Q: The target is a 3-hydroxyacyl-ACP dehydratase from Chitinophagaceae, an enzyme of fatty acid synthesis. Its sequence, possibly just one domain of the protein, is: MLLQNNFFAIQATHTEAQRIVASCTIDPEHAIFEGHFPKQPVVPGVCMVQMIKEILEQGIGKKLFLRAASQLKFLQLLVPQKGAIITADLSWKTDDENRYILTASLLYEEKAVMKMNAHFTEM

The binder is a nanobody, numbered straight along its chain with no antibody scheme, and it starts as: QVQLVESGGGLVQPGGSLRLSCAASGFTIKYASMNWYRQVPGQGLEWVTSINFQGIPNYADSVKGRFTVSRDNPKSTVSLQMNSLKPEDTGVYYCMAVEVSRRVKKHWGQGTQVTVSS

This is the structural model for those sequences.
Amino acid sequence: MLLQNNFFAIQATHTEAQRIVASCTIDPEHAIFEGHFPKQPVVPGVCMVQMIKEILEQGIGKKLFLRAASQLKFLQLLVPQKGAIITADLSWKTDDENRYILTASLLYEEKAVMKMNAHFTEM
Amino acid sequence: QVQLVESGGGLVQPGGSLRLSCAASGFTIKYASMNWYRQVPGQGLEWVTSINFQGIPNYADSVKGRFTVSRDNPKSTVSLQMNSLKPEDTGVYYCMAVEVSRRVKKHWGQGTQVTVSS
């Protein structure tokens, strides 16, 4: 896992057959924030996508390849704060070709900061 | 019914120690994130520490090295050992659980007063 237990950590999680809900924290002192941005730390969109990918991989027990992000909406800036809880809500289906068709959101204080529809394949 | 009850607060001199306890009932803490917050007058609630479902702790910079959080899942308790206490640590300490199921729920205790004074 590239970011887990480095950039972000799972605080608690609930897994069903095709759904994961997780509460997470992000390290506001991570080196990424030195360049993004010096006066205002903001979680990069690519980090949000990678967080979701890693949460999905852990939940299903497989390494995945992101084929396409068919929709990706960044609804608010996410400013990292120590102890702040970010909720990840992931649901997926498997198609005839063993693709994972994911719908995911990240929430902060009950507001969506990001929403994603994406297709993954097993590596 | 879900309940969190804090205990162990009191008056202590600077440099002293206190151990807070949080007893949980009405849900299992095994799958929850357990947290301590404090209310400092004029500042709102301040996050102090968390311990995740796997027992990995994290601390606010102001308490790192002085405070230790732990959990005892069989006893349904969370503890906060507070050493080298300072007057700035004075406040009402709240236990908070983040219970994750089909949705995320926060449960709060009623708080326990900690006073650090000469």
């Amino acid at each position: 896992m590239l970011l887990q237990n480095n950039f972000f950590a799972i605080q608690a999680t609930h897994t069903e057959a095709q759904r994961i809900v997780a509460s997470c924290t992000i390290d506001p002192e991570h080196a990424i924030f030195e360049g993004h941005f010096p006066k205002q730390p903001v979680v990069p969109g690519v980090c949000m996508v990678q967080m979701i990918k890693e949460i999905l991989e852990q939940g299903i027990g497989k390494k995945l390849f992101l084929r396409a992000a068919s929709q990706l909406k960044f609804l608010q800036l996410l400013v990292p704060q120590k102890g702040a809880i970010i909720t990840a809500d992931l649901s997926w289906k498997t198609d005839d070709e063993n693709r994972y068709i994911l719908t995911a959101s990240l929430l902060y204080e009950e507001k969506a900061v990001m929403k994603m529809n994406a297709h993954f394949t097993e590596m | 019914q879900v309940q969190l009850v804090e205990s162990g607060g009191g008056l202590v001199q600077p440099g002293g120690s206190l151990r807070l306890s949080c007893a949980a009932s009405g849900f299992t803490i095994k799958y929850a994130s357990m947290n301590w917050y404090r209310q400092v007058p004029g500042q709102g609630l301040e996050w102090v520490t968390s311990i995740n479902f796997q027992g990995i702790p994290n601390y606010a910079d102001s308490v790192k090295g002085r405070f230790t959080v732990s959990r005892d899942n069989p006893k349904s308790t969370v503890s906060l050992q507070m050493n080298s206490l300072k007057p700035e640590d004075t406040g009402v300490y709240y236990c908070m659980a983040v219970e994750v199921s089909r949705r995320v729920k926060k449960h709060w205790g009623q708080g326990t007063q900690v006073t650090v004074s000469s």

Where on the target does it sit?

A: The site is mostly strand: the target's Ile10 through His14, with Glu16, Arg19, Val21, Ala22, Ser23 and Thr87. Loops contribute Asn5, Glu29, Lys82, Gly83 and Ile85. All structures here are predicted, and each effect comes from comparing computed interfaces, with nothing measured. Every design is judged against the parent sequence, meaning the best one so far.

Q: The first design swaps a CDR2 residue, Y59W. What does that do?

A: It is expected to make little difference, so the parent sequence stays. The binder's Tyr59 makes a backbone hydrogen bond with the target's Lys82, whereas tryptophan only grazes that lysine. The larger ring finds no new partner, and losing the bond has no evident cost.

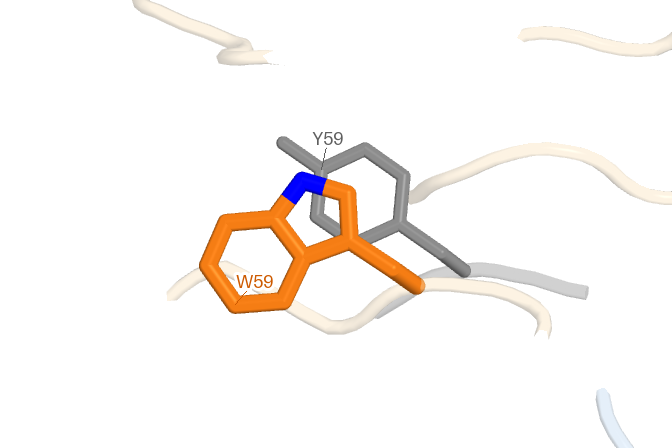
Y59W is shown with the old side chain gray and the new one orange; target residues are blue in close-ups, but none is near enough to appear here. Here and below, any dashes link polar atoms that lie close in one sampled model; the text counts only contacts that most of the models share.

Q: What about S50T in CDR2 together with S101A in CDR3?

A: That pair is expected to hurt, and it is dropped. Binder position 50 still just brushes the target's Gln11, and position 101 its His14 and Val21. The differences lie elsewhere. The binder's Tyr31 gains packing and a backbone hydrogen bond with the target's Thr13, but its Trp47 leaves the target's Gly83 and its Arg102 loses a salt bridge to the target's Glu16. This suggests a small, unfavorable shift of the nanobody, which can't be assigned to either swap alone.

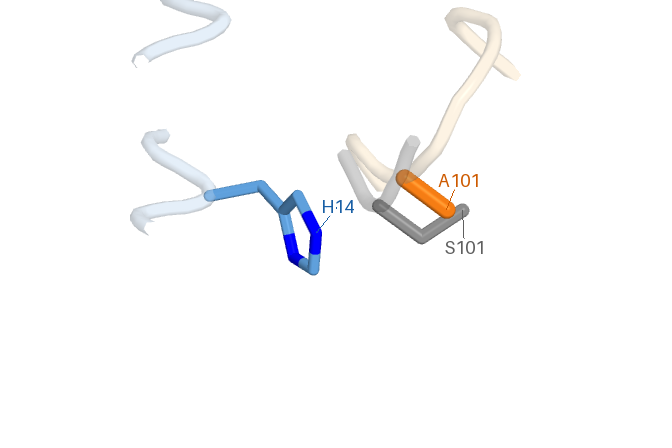
The S101A swap is shown with the target's His14.

Q: How does F53L, in CDR2, fare?

A: Leucine there is expected to hurt, so phenylalanine stays. The binder's Phe53 lies along the target's Ile10, Gln11, Ala12 and Thr13, and its backbone hydrogen-bonds to that of Gln11. Leucine keeps only the packing against Ala12. The binder's Ser33 also loses its contact with Gln11, and its Asn52 loses a hydrogen bond to the Ile10 backbone. A broad, flat ring probably covers this strand in a way a smaller, branched side chain can't, holding nearby binder residues in place too.

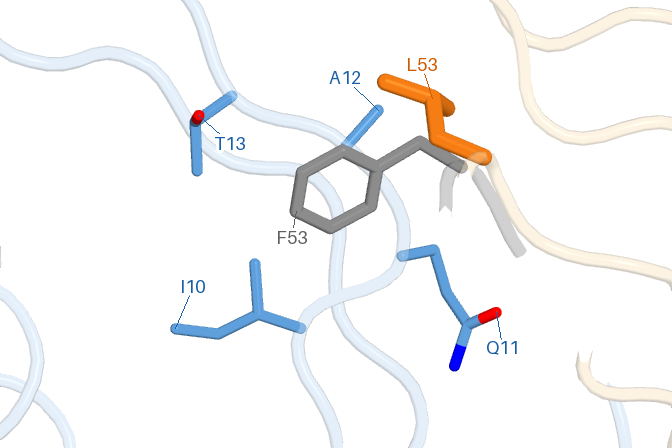
F53L is shown beside the target's Ile10, Gln11, Ala12 and Thr13.

Q: And S33Y in CDR1 combined with V100K in CDR3?

A: Together they are expected to hurt badly, and neither is kept. In the parent sequence, Ser33 rests against the target's Gln11, and Val100 against its Ala12, Thr13 and Val21. The variant has no reliable predicted placement, so its contacts can't be described. Both swaps put a much larger residue where a small one already meets the target, and lysine brings charge to a largely nonpolar patch. Either could be responsible.

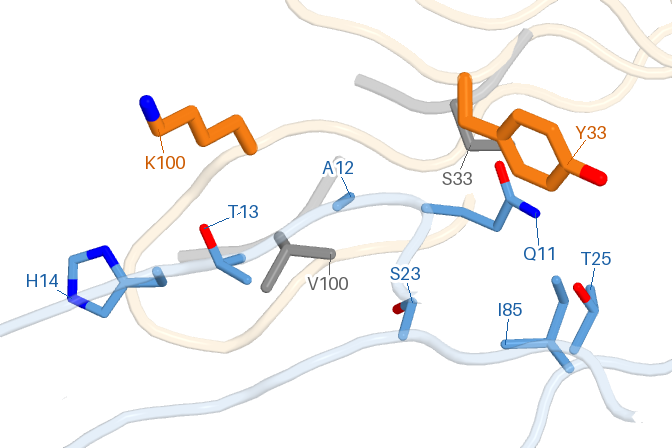
V100K and S33Y are shown with the target's Gln11, Ala12, Thr13, His14, Ser23, Thr25 and Ile85.

Q: What happens with V104Q, further along CDR3?

A: This single swap is expected to hurt a great deal, and it is set aside. The binder's Val104 packs against the target's Thr87, and with glutamine the prediction no longer settles on a binding position. Valine and threonine are both short and branched, and their methyl groups can fit closely together. A longer, flexible, polar side chain presumably fails to provide that fit.

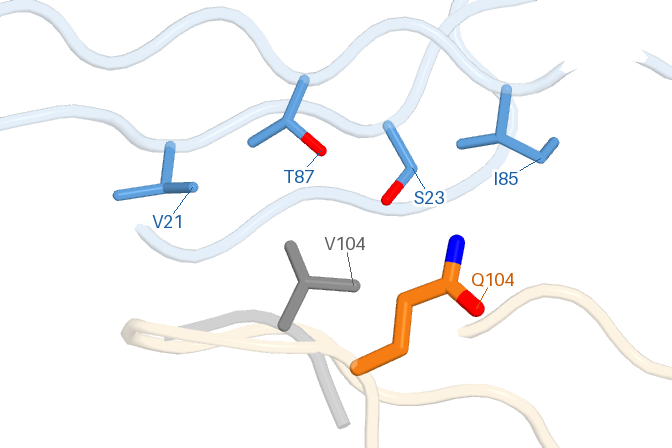
V104Q is shown among the target's Val21, Ser23, Ile85 and Thr87.

Q: Back at position 100, what does V100L do?

A: It too is expected to hurt severely, so valine remains. Where the binder's Val100 fits against the target's Ala12, Thr13 and Val21, the leucine variant yields no dependable complex. Leucine is also hydrophobic, but it is a carbon larger and branches farther from the backbone. The inference is that this spot selects for size and shape, which would also fit the result with lysine.

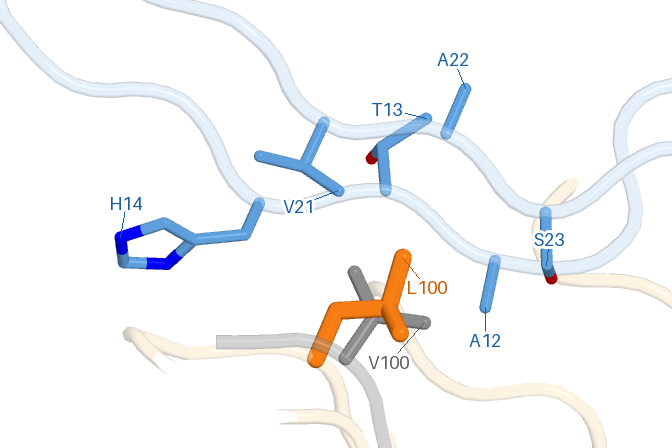
V100L is shown with the target's Ala12, Thr13, His14, Val21, Ala22 and Ser23.

Q: What comes of pairing N52M in CDR2 with S101E in CDR3?

A: Expect the combination to hurt greatly; the parent sequence stands. The binder's Asn52 hydrogen-bonds to the backbone of the target's Ile10 and packs against Gln11, while its Ser101 only skims the target's His14 and Val21. The variant can't be placed with confidence. Methionine has no amide to make that bond, and glutamate adds bulk and charge beside Val100, so both are plausible causes.

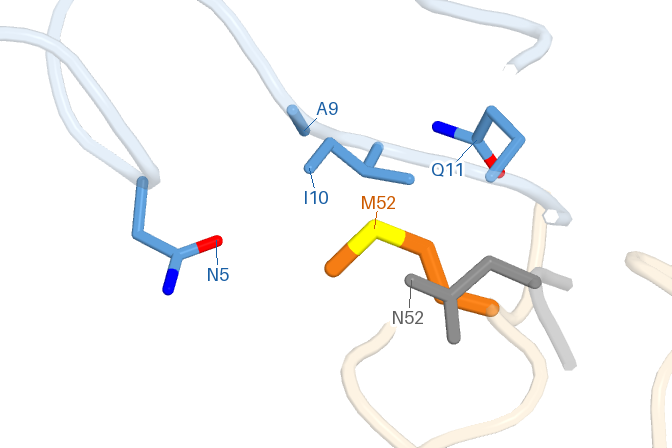
N52M is shown near the target's Asn5, Ala9, Ile10 and Gln11.

Q: What about S33A, in CDR1?

A: It is expected to help, and this design becomes the parent sequence. The binder's Ala33 packs against the target's Gln11 just as serine did, so the contacts alone don't explain the gain. The swap only removes a hydroxyl. Serine shows no hydrogen bond to the target, and enclosing an unpaired polar group is costly, so a plain methyl may suit this spot better.

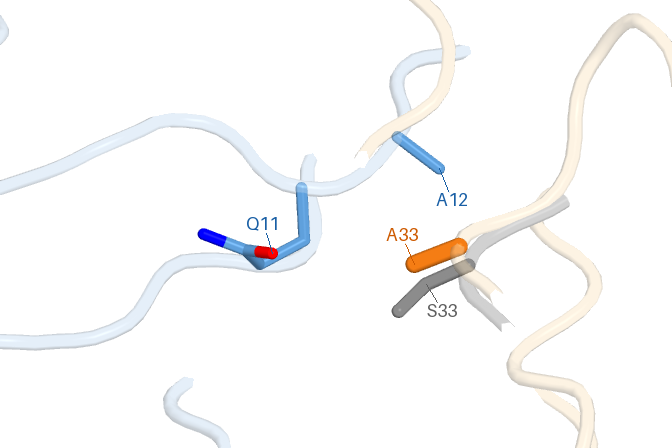
S33A is shown next to the target's Gln11 and Ala12.

Q: With Ala33 in place, how do Y31W and A33N, both in CDR1, compare?

A: They are expected to hurt heavily, and both are discarded. In the parent sequence, Tyr31 lightly touches the target's Ala12, and Ala33 sits against its Gln11. The variant has no trustworthy docked arrangement. Asparagine makes position 33 larger and more polar, the opposite direction from S33A, but the bulky tryptophan could also be at fault.

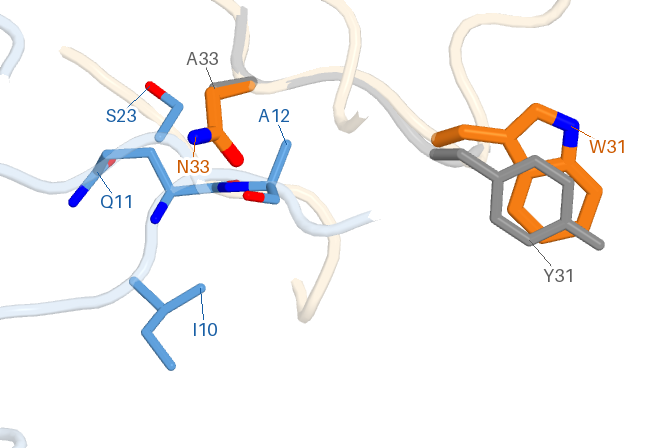
A33N and Y31W are shown with the variant laid onto the earlier design's pose, beside the target's Ile10, Gln11, Ala12 and Ser23.

Q: What is the effect of Y31K in CDR1 along with Y59E in CDR2?

A: These swaps are expected to help, and both join Ala33 in the new parent sequence. The binder's Tyr31 only brushes the target's Ala12, and Lys31 brushes Thr13 as well. Tyr59, which in the Ala33 design merely grazes the target's Lys82, gives way to a glutamate that makes a backbone hydrogen bond with it. A negative charge near that lysine may be favorable, though no salt bridge from Glu59 is predicted. The bond alone is a doubtful explanation, since Y59W loses it without evident cost. Neither swap can take the credit by itself.

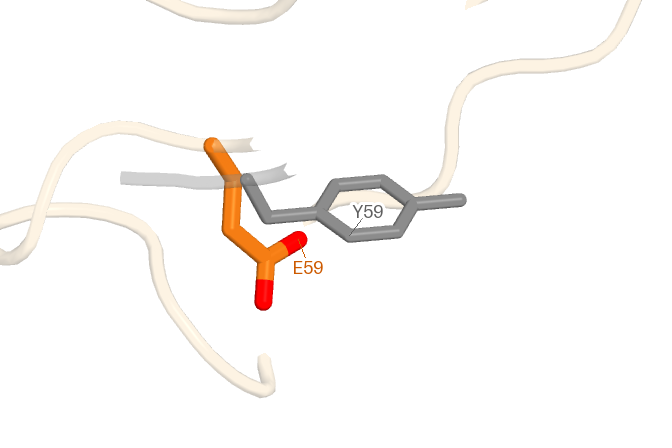
Y59E is shown with no target residue close enough to be drawn.

Q: What does E99T do in CDR3?

A: It is expected neither to help nor to hurt appreciably, and it isn't adopted. Neither glutamate nor threonine at binder position 99 has a lasting contact with the target, which probably explains the tolerance. The binder's Arg102 stops packing against the target's Glu16, but their salt bridge survives.

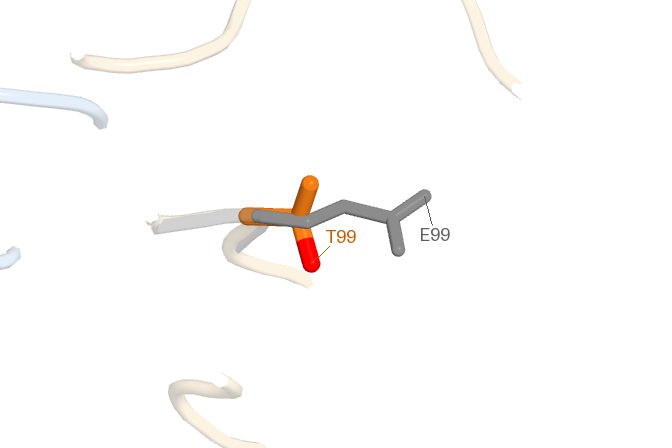
E99T is shown without target residues, as none lies near enough.

Q: And S50A in CDR2 with R102T in CDR3?

A: This design is expected to hurt, so the parent sequence is unchanged. The binder's Arg102 packs against the target's Glu16 and forms a salt bridge with it. Threonine, short and uncharged, does neither, though it keeps the backbone hydrogen bond with the target's Arg19 and removes a positive charge from beside that residue. Ala50 gives up serine's faint contact with the target's Gln11. The lost salt bridge is a plausible cause, but S50A can't be excluded, especially as the design containing S50T is also expected to hurt.

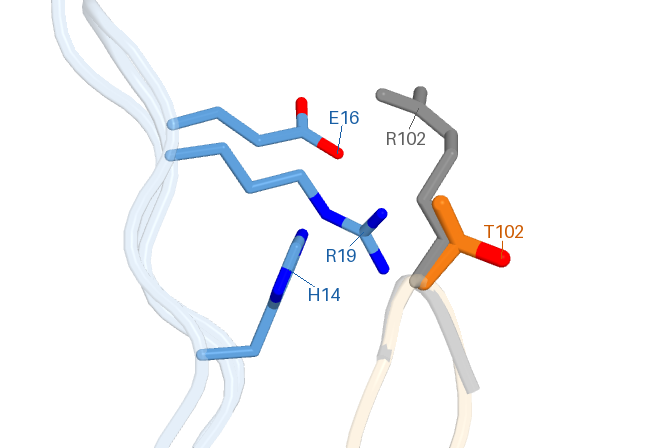
R102T is shown with the target's His14, Glu16 and Arg19.

Q: How does the CDR1 swap A33K turn out?

A: Lysine is expected to hurt drastically, and alanine is retained. The binder's Ala33 sits against the target's Gln11, while the lysine variant finds no convincing position on the target. With no second swap involved, the effect belongs to position 33. There is probably too little room for a long, charged side chain, in line with the designs carrying tyrosine or asparagine there.

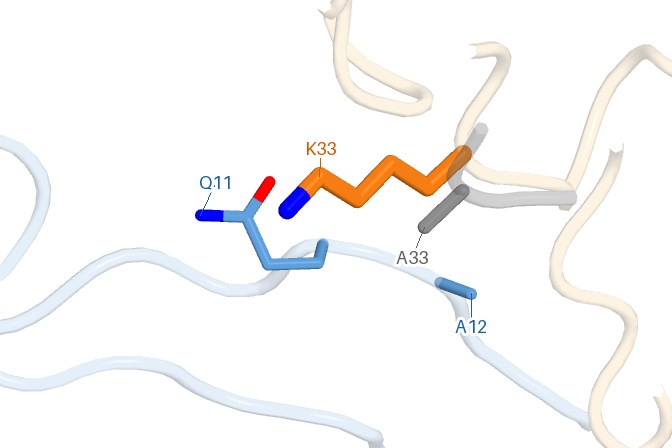
A33K is shown beside the target's Gln11 and Ala12.

Q: What about I56A, in CDR2?

A: No real change is expected, and the parent sequence keeps isoleucine. The binder's Ile56 makes only glancing contact with the target's Asn5, and alanine makes no steady contact at all. That touch at the rim of the site appears to contribute little.

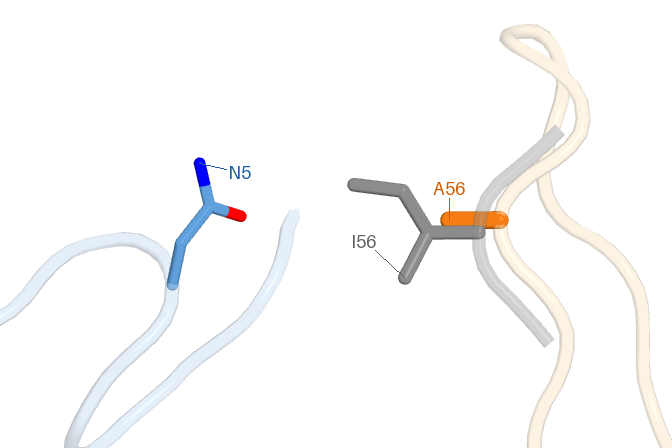
I56A is shown with the target's Asn5.

Q: And T28I in CDR1 together with S101G in CDR3?

A: The pair is expected to leave things about level, and it isn't carried forward. Binder position 28 stays clear of the target as threonine or isoleucine. Glycine at 101 skims the target's His14 and Val21 much as serine does, suggesting that the serine side chain adds little.

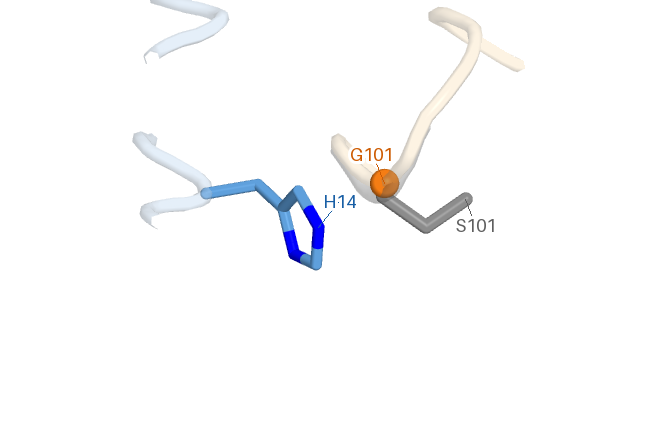
S101G is shown next to the target's His14.

Q: Which design is best overall?

A: The one carrying Y31K, S33A and Y59E. It is predicted to be far better than the start, with moderate confidence in its modelled interface. Its sequence is: QVQLVESGGGLVQPGGSLRLSCAASGFTIKKAAMNWYRQVPGQGLEWVTSINFQGIPNEADSVKGRFTVSRDNPKSTVSLQMNSLKPEDTGVYYCMAVEVSRRVKKHWGQGTQVTVSS

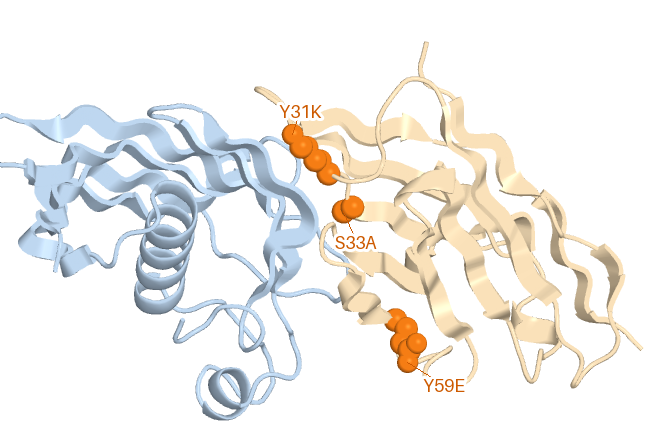
The whole final complex is shown with the target pale blue, the binder pale orange and the side chains that differ from the start as orange spheres.

Q: So what does this target want from a binder?

A: The predictions favor a close fit along the target's strand from Ile10 to Thr13. On the binder, that means an aromatic ring at 53, alanine at 33 against the target's Gln11, and compact valines at 100 and 104 against the target's Val21 and Thr87, respectively. They also favor keeping Asn52 for its bond to the target's backbone and Arg102 for its salt bridge to the target's Glu16, though that evidence comes from paired swaps.

Around the target's Lys82, the modelled interface uses the binder's Trp47 for packing and Asp61 for a salt bridge, neither of them varied here. Glu59 is favored in combination with Lys31. Binder positions 28, 56 and 99 appear tolerant, and 101 appears to accept glycine.

The predictions argue against bulk or charge at 33, a longer side chain at 100 even if it is hydrophobic, a long polar one at 104, and trading the ring at 53 for leucine.